The target is a four helix bundle protein from Candidatus Jorgensenbacteria: MQNTIFKLSKYKQILNVASELLRAKEWSNNQEMFQASLERALGLVDLLLTDPKWQDNYYFLLVLREEISKVYVKKQSIADMLKVL

The starting binder is a nanobody (VHH), numbered sequentially rather than by an antibody scheme: QVQLVESGGGVVQPGRSLRLSCAASGSSVRILLMGWYRQAPGKQRELVASIIVARGATNYADSVKGRFTISRDNSKNTMYLQMNSLKPEDTAVYYCYAFVRLRGPSTTLDFGEYWGQGTQVTVSS

In silico complex, binder last:
């Protein structure tokens, strides 16, 4: 699993994160599915933080993780968080 | 396409200041992060400073904290690096960097990375 995503370019890696966030937005009326999508996005960001391809813009991943975490604990809307992307 | 053009490099004595500029031009894109990197001869490229555009959050290498300041003028799509108290160790080629979101005719997310050609900073003792 982890090895597969590391074969992707940085651009495709971020697209995978964005796909989970857009899925979360689609499930805004289903808390279980909403939270599951956010958890998958956080897991992906954690994997990307271990990928050397991000060494030049590692800080962007840290900010993104914080933004997603705020949505997960209901301190920010998903719409406001998506402004980072 | 985005083009990044650096300016403001030069030769200065230790203790003096320089201000680098990076003008971004090209297609309408959403810049997510801009930054400055430097590479001295025989060394790997390293981050100097970066800024997250949507939040204004800044990040600095430890070696430049308190001496360098990154800022951005949104109205001109220009980023700056104010470099104070320059040291011989700051001698390097400085590169502007941008991480951007690209949009085609659809709403599909896509991303790009762009680098400038670099500007030489030489601090001679």
């Amino acid at each position: 699993m982890q090895n597969t995503i590391f074969k992707l370019s940085k651009y495709k890696q971020i697209l995978n994160v964005a796909s989970e966030l857009l899925r979360a937005k689609e499930w805004s009326n289903n808390q279980e599915m909403f939270q599951a999508s956010l958890e998958r996005a956080l897991g992906l960001v954690d994997l990307l933080l271990t990928d050397p391809k991000w060494q030049d813009n590692y800080y962007f991943l840290l900010v993104l993780r914080e933004e997603i975490s705020k949505v997960y604990v209901k301190k920010q809307s998903i719409a406001d968080m998506l402004k980072v992307l | 396409q985005v083009q990044l053009v650096e300016s403001g490099g030069g030769v200065v004595q230790p203790g003096r200041s320089l201000r680098l500029s990076c003008a971004a031009s090209g297609s309408s894109v959403r810049i997510l992060l801009m930054g400055w990197y430097r590479q001295a001869p025989g060394k790997q490229r390293e981050l100097v400073a970066s800024i997250i555009v949507a939040r204004g959050a800044t990040n600095y290498a430890d070696s430049v904290k308190g001496r360098f300041t990154i800022s951005r003028d949104n109205s001109k799509n220009t980023m700056y690096l104010q470099m104070n108290s320059l040291k011989p160790e700051d001698t390097a080629v400085y590169y502007c960097y941008a991480f951007v979101r690209l949009r085609g005719p659809s709403t599909t997310l896509d991303f790009g990375e762009y680098w400038g050609q670099g500007t030489q900073v030489t601090v001679s003792s």

The site is largely helical. Target Tyr59, Phe60 and Val63 offer a hydrophobic surface, as do Tyr11, Ile14 and Leu15. The target also presents a loop with Asp56 and Asn57, charges at Lys10, Glu67 and Asp80, and its chain end at Leu85. Every structure and outcome here is a computational prediction, and none comes from an experiment.

Problem: What happens when we mutate binder alanine 57 to serine, in CDR2?

Solution: The variant scores above the starting design and becomes the baseline, the design on which further mutations are made. Both residues rest against target Tyr59. Serine adds a hydroxyl while staying small, but the contacts do not explain the gain.

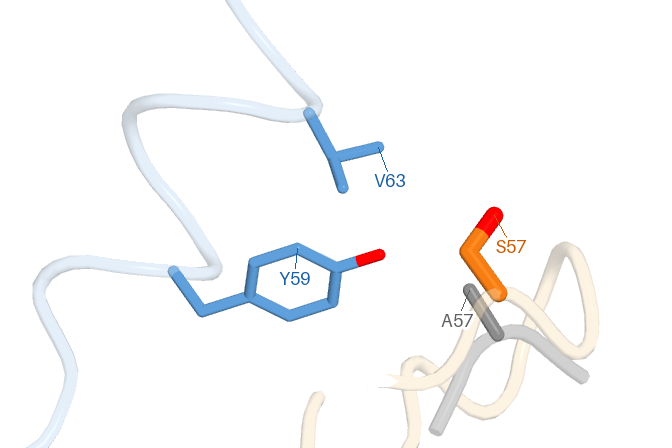
Alanine 57 to serine, with the old side chain in gray, the new one in orange, and target Tyr59 and Val63 in blue. Throughout, dashed lines are the polar contacts of just the one model drawn; the text counts only contacts that most of the models share.

Problem: How does isoleucine 52 to leucine, also in CDR2, compare?

Solution: It scores far below the baseline and is dropped. Ile52 sits against target Tyr59, Phe60 and Val63, whereas the leucine variant cannot be placed reliably. Since the two residues are hydrophobic isomers, the position of the branch probably matters.

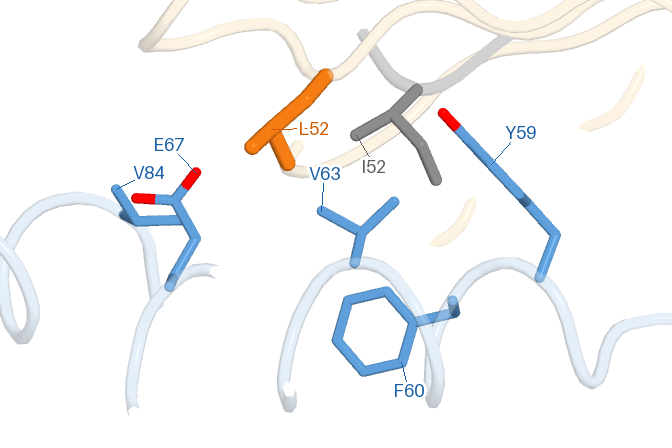
Isoleucine 52 to leucine, with target Tyr59, Phe60 and Val63.

Problem: In CDR3, what do you expect from glutamate 113 to glutamine?

Solution: This is expected to hurt greatly, so glutamate stays. Glu113 forms a salt bridge with target Lys10, although it also lies near the like charge of target Asp56. Neutral glutamine yields no dependable complex, suggesting that the attraction outweighs the repulsion.

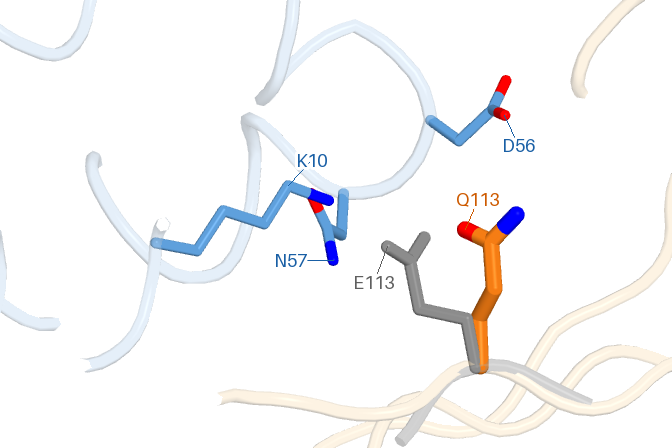
Glutamate 113 to glutamine, overlaid on the earlier pose, with target Lys10, Asp56 and Asn57.

Problem: What if we reverse a CDR3 charge, taking aspartate 110 to arginine?

Solution: The variant scores far below the baseline and is set aside. Asp110 only grazes target Tyr11, yet with arginine the binder's placement becomes uncertain. So faint a contact does not account for the loss.

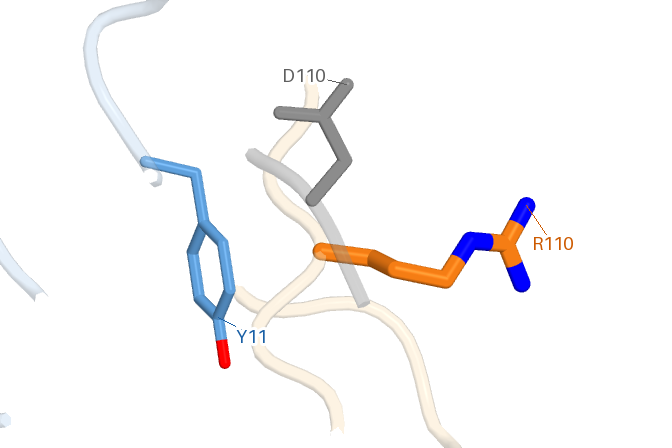
Aspartate 110 to arginine, overlaid on the earlier pose, with target Tyr11.

Problem: Suppose we pair serine 57 to tryptophan in CDR2 with aspartate 110 to methionine in CDR3. What follows?

Solution: The pair is expected to hurt badly, and neither is kept. Ser57 lies against target Tyr59 and Asp110 brushes target Tyr11, but the variant has no trustworthy pose. Tryptophan may be too bulky, or the aspartate may matter in itself; we cannot separate the two.

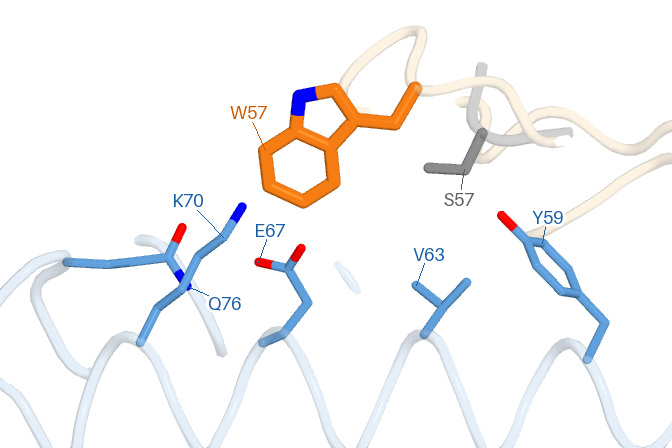
Serine 57 to tryptophan, with target Tyr59, Val63 and Glu67.

Problem: How does isoleucine 52 to tryptophan fare in CDR2?

Solution: It scores far below the baseline, which stands. Isoleucine's fit against target Tyr59, Phe60 and Val63 gives way to an uncertain complex. Taken with the leucine result, this suggests that the spot needs a particular shape as well as hydrophobicity.

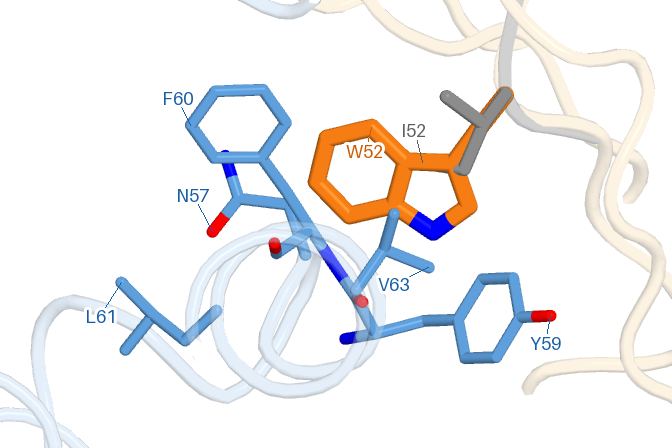
Isoleucine 52 to tryptophan, overlaid on the earlier pose, with target Tyr59, Phe60 and Val63.

Problem: What does threonine 58 to aspartate do in CDR2?

Solution: It is expected to hurt, so we retain threonine. Either residue makes a backbone hydrogen bond to target Tyr59. However, binder Ser57 loses its contact with that tyrosine, while binder Trp115 gains one with target Asp56. A small shift of CDR2 may be the cost.

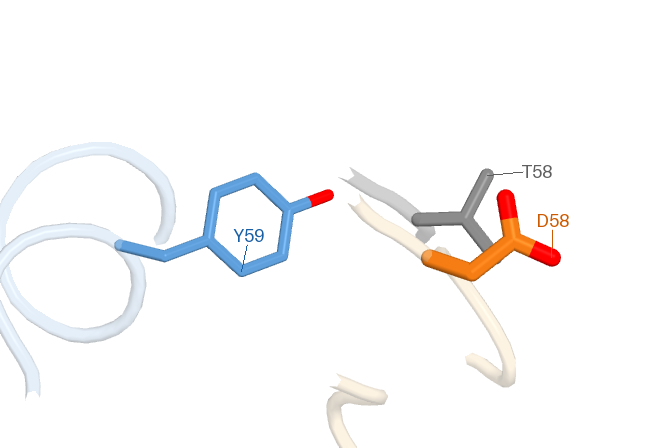
Threonine 58 to aspartate, with target Tyr59.

Problem: And its CDR2 neighbor, asparagine 59 to glutamine?

Solution: This variant scores below the baseline and is discarded. Binder Asn59 leans on target Tyr59, while glutamine finds no lasting partner. The extra methylene plausibly carries the same amide out of position.

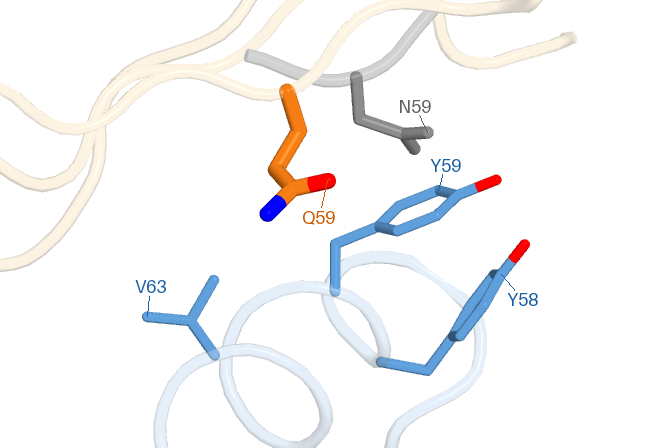
Binder asparagine 59 to glutamine, with target Tyr58, Tyr59 and Val63.

Problem: What comes of methionine 34 to glutamate in CDR1 together with leucine 109 to phenylalanine in CDR3?

Solution: The pair scores about level with the baseline and is not adopted. Binder position 34 has no stable contact with the target either way. Leu109 touches target Tyr11, whereas the larger Phe109 reaches target Leu15, Ala18, Leu22 and Leu85. Binder Glu113 gains packing and a hydrogen bond with target Tyr11, and binder Ser57 loses target Tyr59. Gains and costs may cancel.

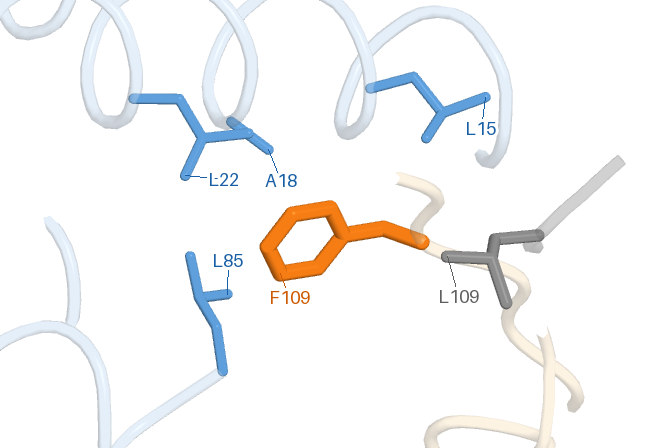
Leucine 109 to phenylalanine, with the old binder overlaid on the new pose, beside target Leu15, Ala18, Leu22 and Leu85.

Problem: How about threonine 58 to lysine in CDR2 with phenylalanine 99 to aspartate in CDR3?

Solution: Together they are expected to hurt severely, and both are dropped. In the baseline, Thr58 has its backbone hydrogen bond to target Tyr59, and Phe99 nestles against target Trp54, Asn57 and Phe60. The variant gives no reliable arrangement. A carboxylate would probably suit those aromatic rings poorly, but the lysine may share the blame.

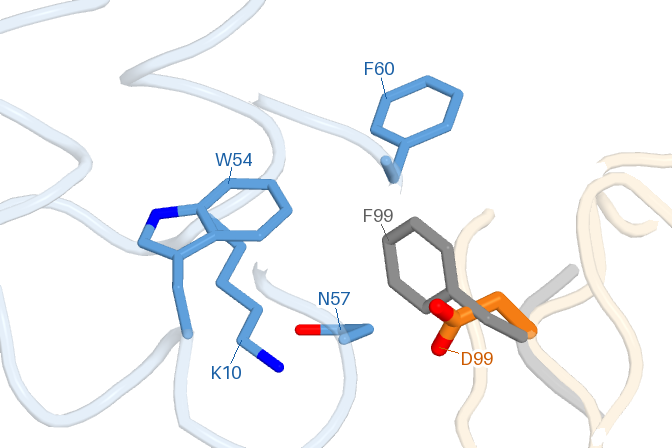
Phenylalanine 99 to aspartate, overlaid on the earlier pose, with target Trp54, Asn57 and Phe60.

Problem: Where does arginine 55 to methionine, in CDR2, land?

Solution: It scores far below the baseline, so arginine remains. Arg55 forms salt bridges with target Glu67 and Asp80, hydrogen bonds to the Asp80 backbone, and lies along target Glu67 and Val84. Methionine is long but uncharged, which likely explains why no convincing complex emerges.

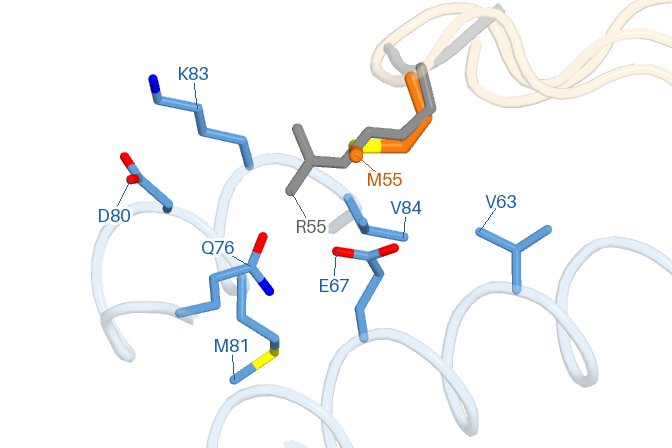
Arginine 55 to methionine, with target Glu67, Asp80 and Val84.

Problem: Turning to CDR1, what is the effect of arginine 30 to leucine?

Solution: The mutation is expected to hurt greatly and is left behind. Arg30 hydrogen bonds to the backbone of target Lys83 and Leu85; with leucine, the pose is unresolved. A hydrocarbon side chain cannot donate those bonds, so the binder may lose its hold on the target's chain end.

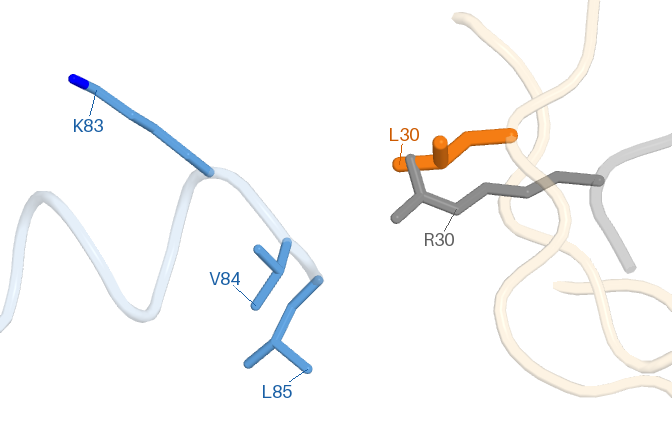
Arginine 30 to leucine, with target Lys83, Val84 and Leu85.

Problem: What would you predict for leucine 33 to glutamine, also in CDR1?

Solution: It scores far above the baseline and replaces it. Leu33 rests on target Phe60, while Gln33 hydrogen bonds to target Asn57 and the backbone of target Asp56. The amide appears to satisfy polar groups on this loop as leucine cannot. Elsewhere, binder Arg30, Phe111 and Glu113 gain packing against target Lys83, Leu15 and Lys10 respectively, and binder Tyr97 loses its packing against target Asn57.

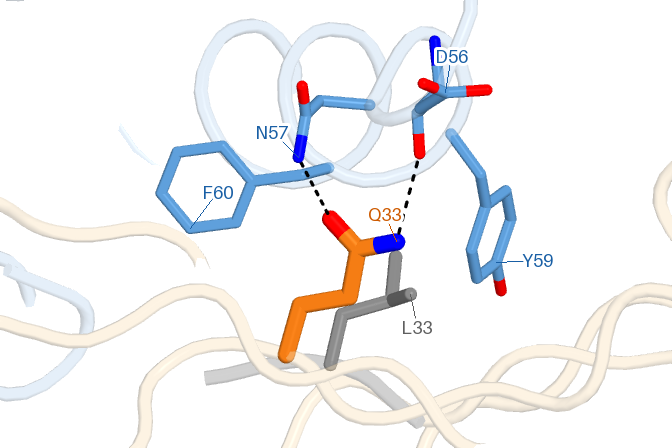
Leucine 33 to glutamine, with target Asp56, Asn57 and Phe60.

Problem: With Gln33 in place, how does phenylalanine 111 to valine fare in CDR3?

Solution: It scores below the baseline and is not kept. Phe111 spans target Tyr11, Ile14 and Leu15, but valine misses Leu15, so reduced coverage may be the cause. Other contacts shift too: binder Arg30 stops packing against target Lys83, and binder Arg55 trades packing at target Glu67 for Val63 while adding a salt bridge to target Glu66.

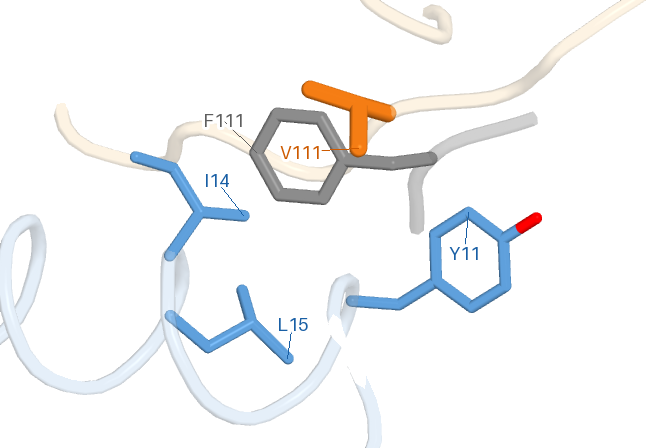
Phenylalanine 111 to valine, with target Tyr11, Ile14 and Leu15.

Problem: What about phenylalanine 99 to methionine, in the same loop?

Solution: This is expected to hurt a great deal, and phenylalanine stays. Both side chains meet target Trp54 and Phe60. Binder Arg55, however, loses target Asp80 and Val84, pairing with target Glu66 near the like charge of target Lys70. Binder Arg30 gains a hydrogen bond to the backbone of target Val84. Perhaps the rigid ring seats the binder in a way that neither methionine nor aspartate can.

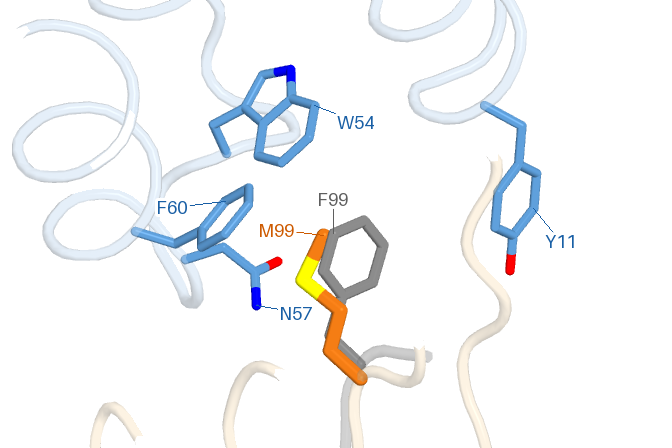
Phenylalanine 99 to methionine, with target Trp54 and Phe60.

Problem: What results from isoleucine 52 to valine in CDR2 plus leucine 109 to tyrosine in CDR3?

Solution: The pair is expected to help, and it becomes the baseline. Val52 preserves the contacts with target Tyr59, Phe60 and Val63, possibly because it branches at the beta carbon like isoleucine and unlike leucine or tryptophan. Binder position 109 moves from target Leu15 to Ala18, Leu22 and Leu85, a hydrophobic surface suited to a ring. Binder Gln33 gains target Phe60, while binder Arg101 and Phe111 lose packing against target Leu85 and Leu15 respectively. Neither mutation can be credited alone.

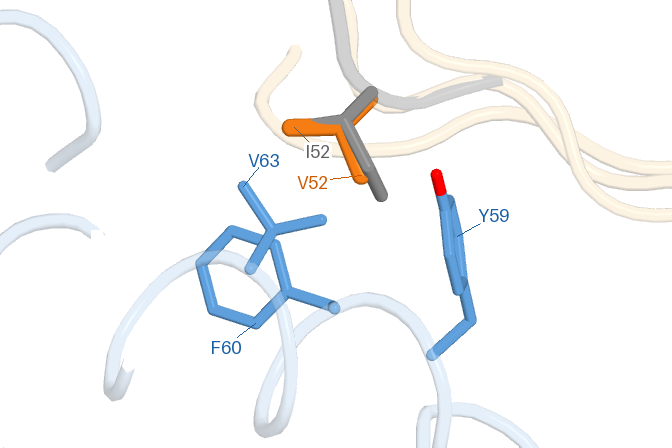
Isoleucine 52 to valine, with target Tyr59, Phe60 and Val63.

Problem: Within CDR2, how do arginine 55 to asparagine and asparagine 59 to phenylalanine do together?

Solution: They score below the baseline and are not carried forward. Asn55 touches target Val63 but lacks arginine's salt bridges to target Glu67 and Asp80. Binder Phe59 still meets target Tyr59, and binder Leu47 joins it, but binder Ser57 and Thr58 lose that tyrosine. The missing charge is a plausible cause, though either mutation could contribute.

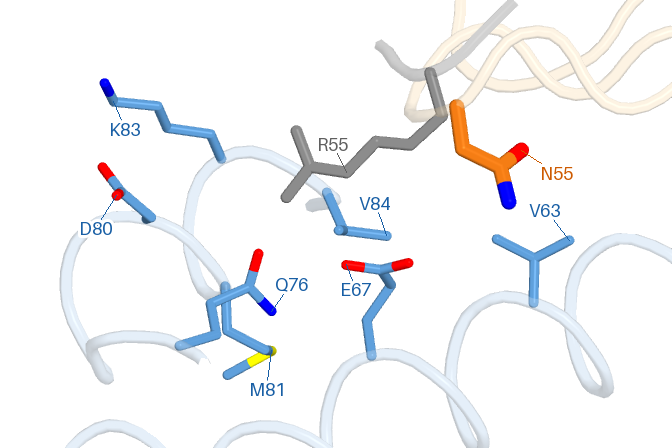
Arginine 55 to asparagine, with target Val63, Glu67 and Asp80.

The best design carries leucine 33 to glutamine, isoleucine 52 to valine, alanine 57 to serine and leucine 109 to tyrosine. It scores far above the start, and its interface is predicted with confidence.

Its sequence is: QVQLVESGGGVVQPGRSLRLSCAASGSSVRILQMGWYRQAPGKQRELVASIVVARGSTNYADSVKGRFTISRDNSKNTMYLQMNSLKPEDTAVYYCYAFVRLRGPSTTYDFGEYWGQGTQVTVSS

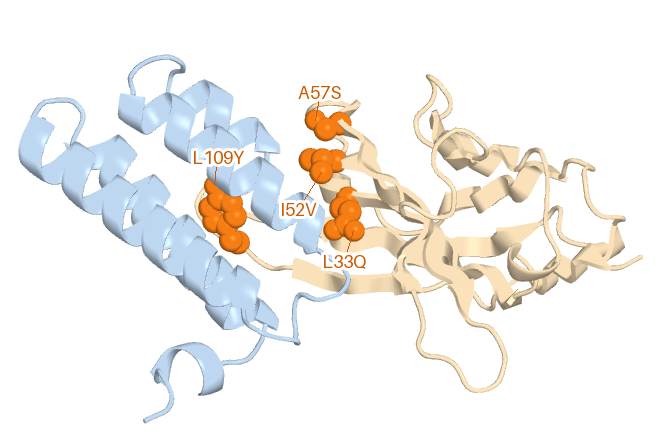
The final complex, with the target in pale blue, the binder in pale orange, and side chains that differ from the start as orange spheres.

So what does this target want from a binder? The predictions favor glutamine at binder position 33, bonding to the target's Asp56 and Asn57 loop. They also favor Arg55 for target Glu67 and Asp80, Glu113 for target Lys10, and Arg30 for the backbone at the target's chain end.

For packing, they favor a beta-branched valine or isoleucine at binder position 52, and phenylalanine at 99 and 111. Tyrosine at 109 reaches target Ala18, Leu22 and Leu85, though its benefit is seen only alongside Val52. Around target Tyr59, the preference is for the binder's compact, polar Ser57, Thr58 and Asn59.

The predictions argue against neutralizing the binder's charged anchors, putting leucine or tryptophan at 52, or giving up the rings at 99 and 111. They also advise caution in replacing binder Asp110, however little of the target it touches.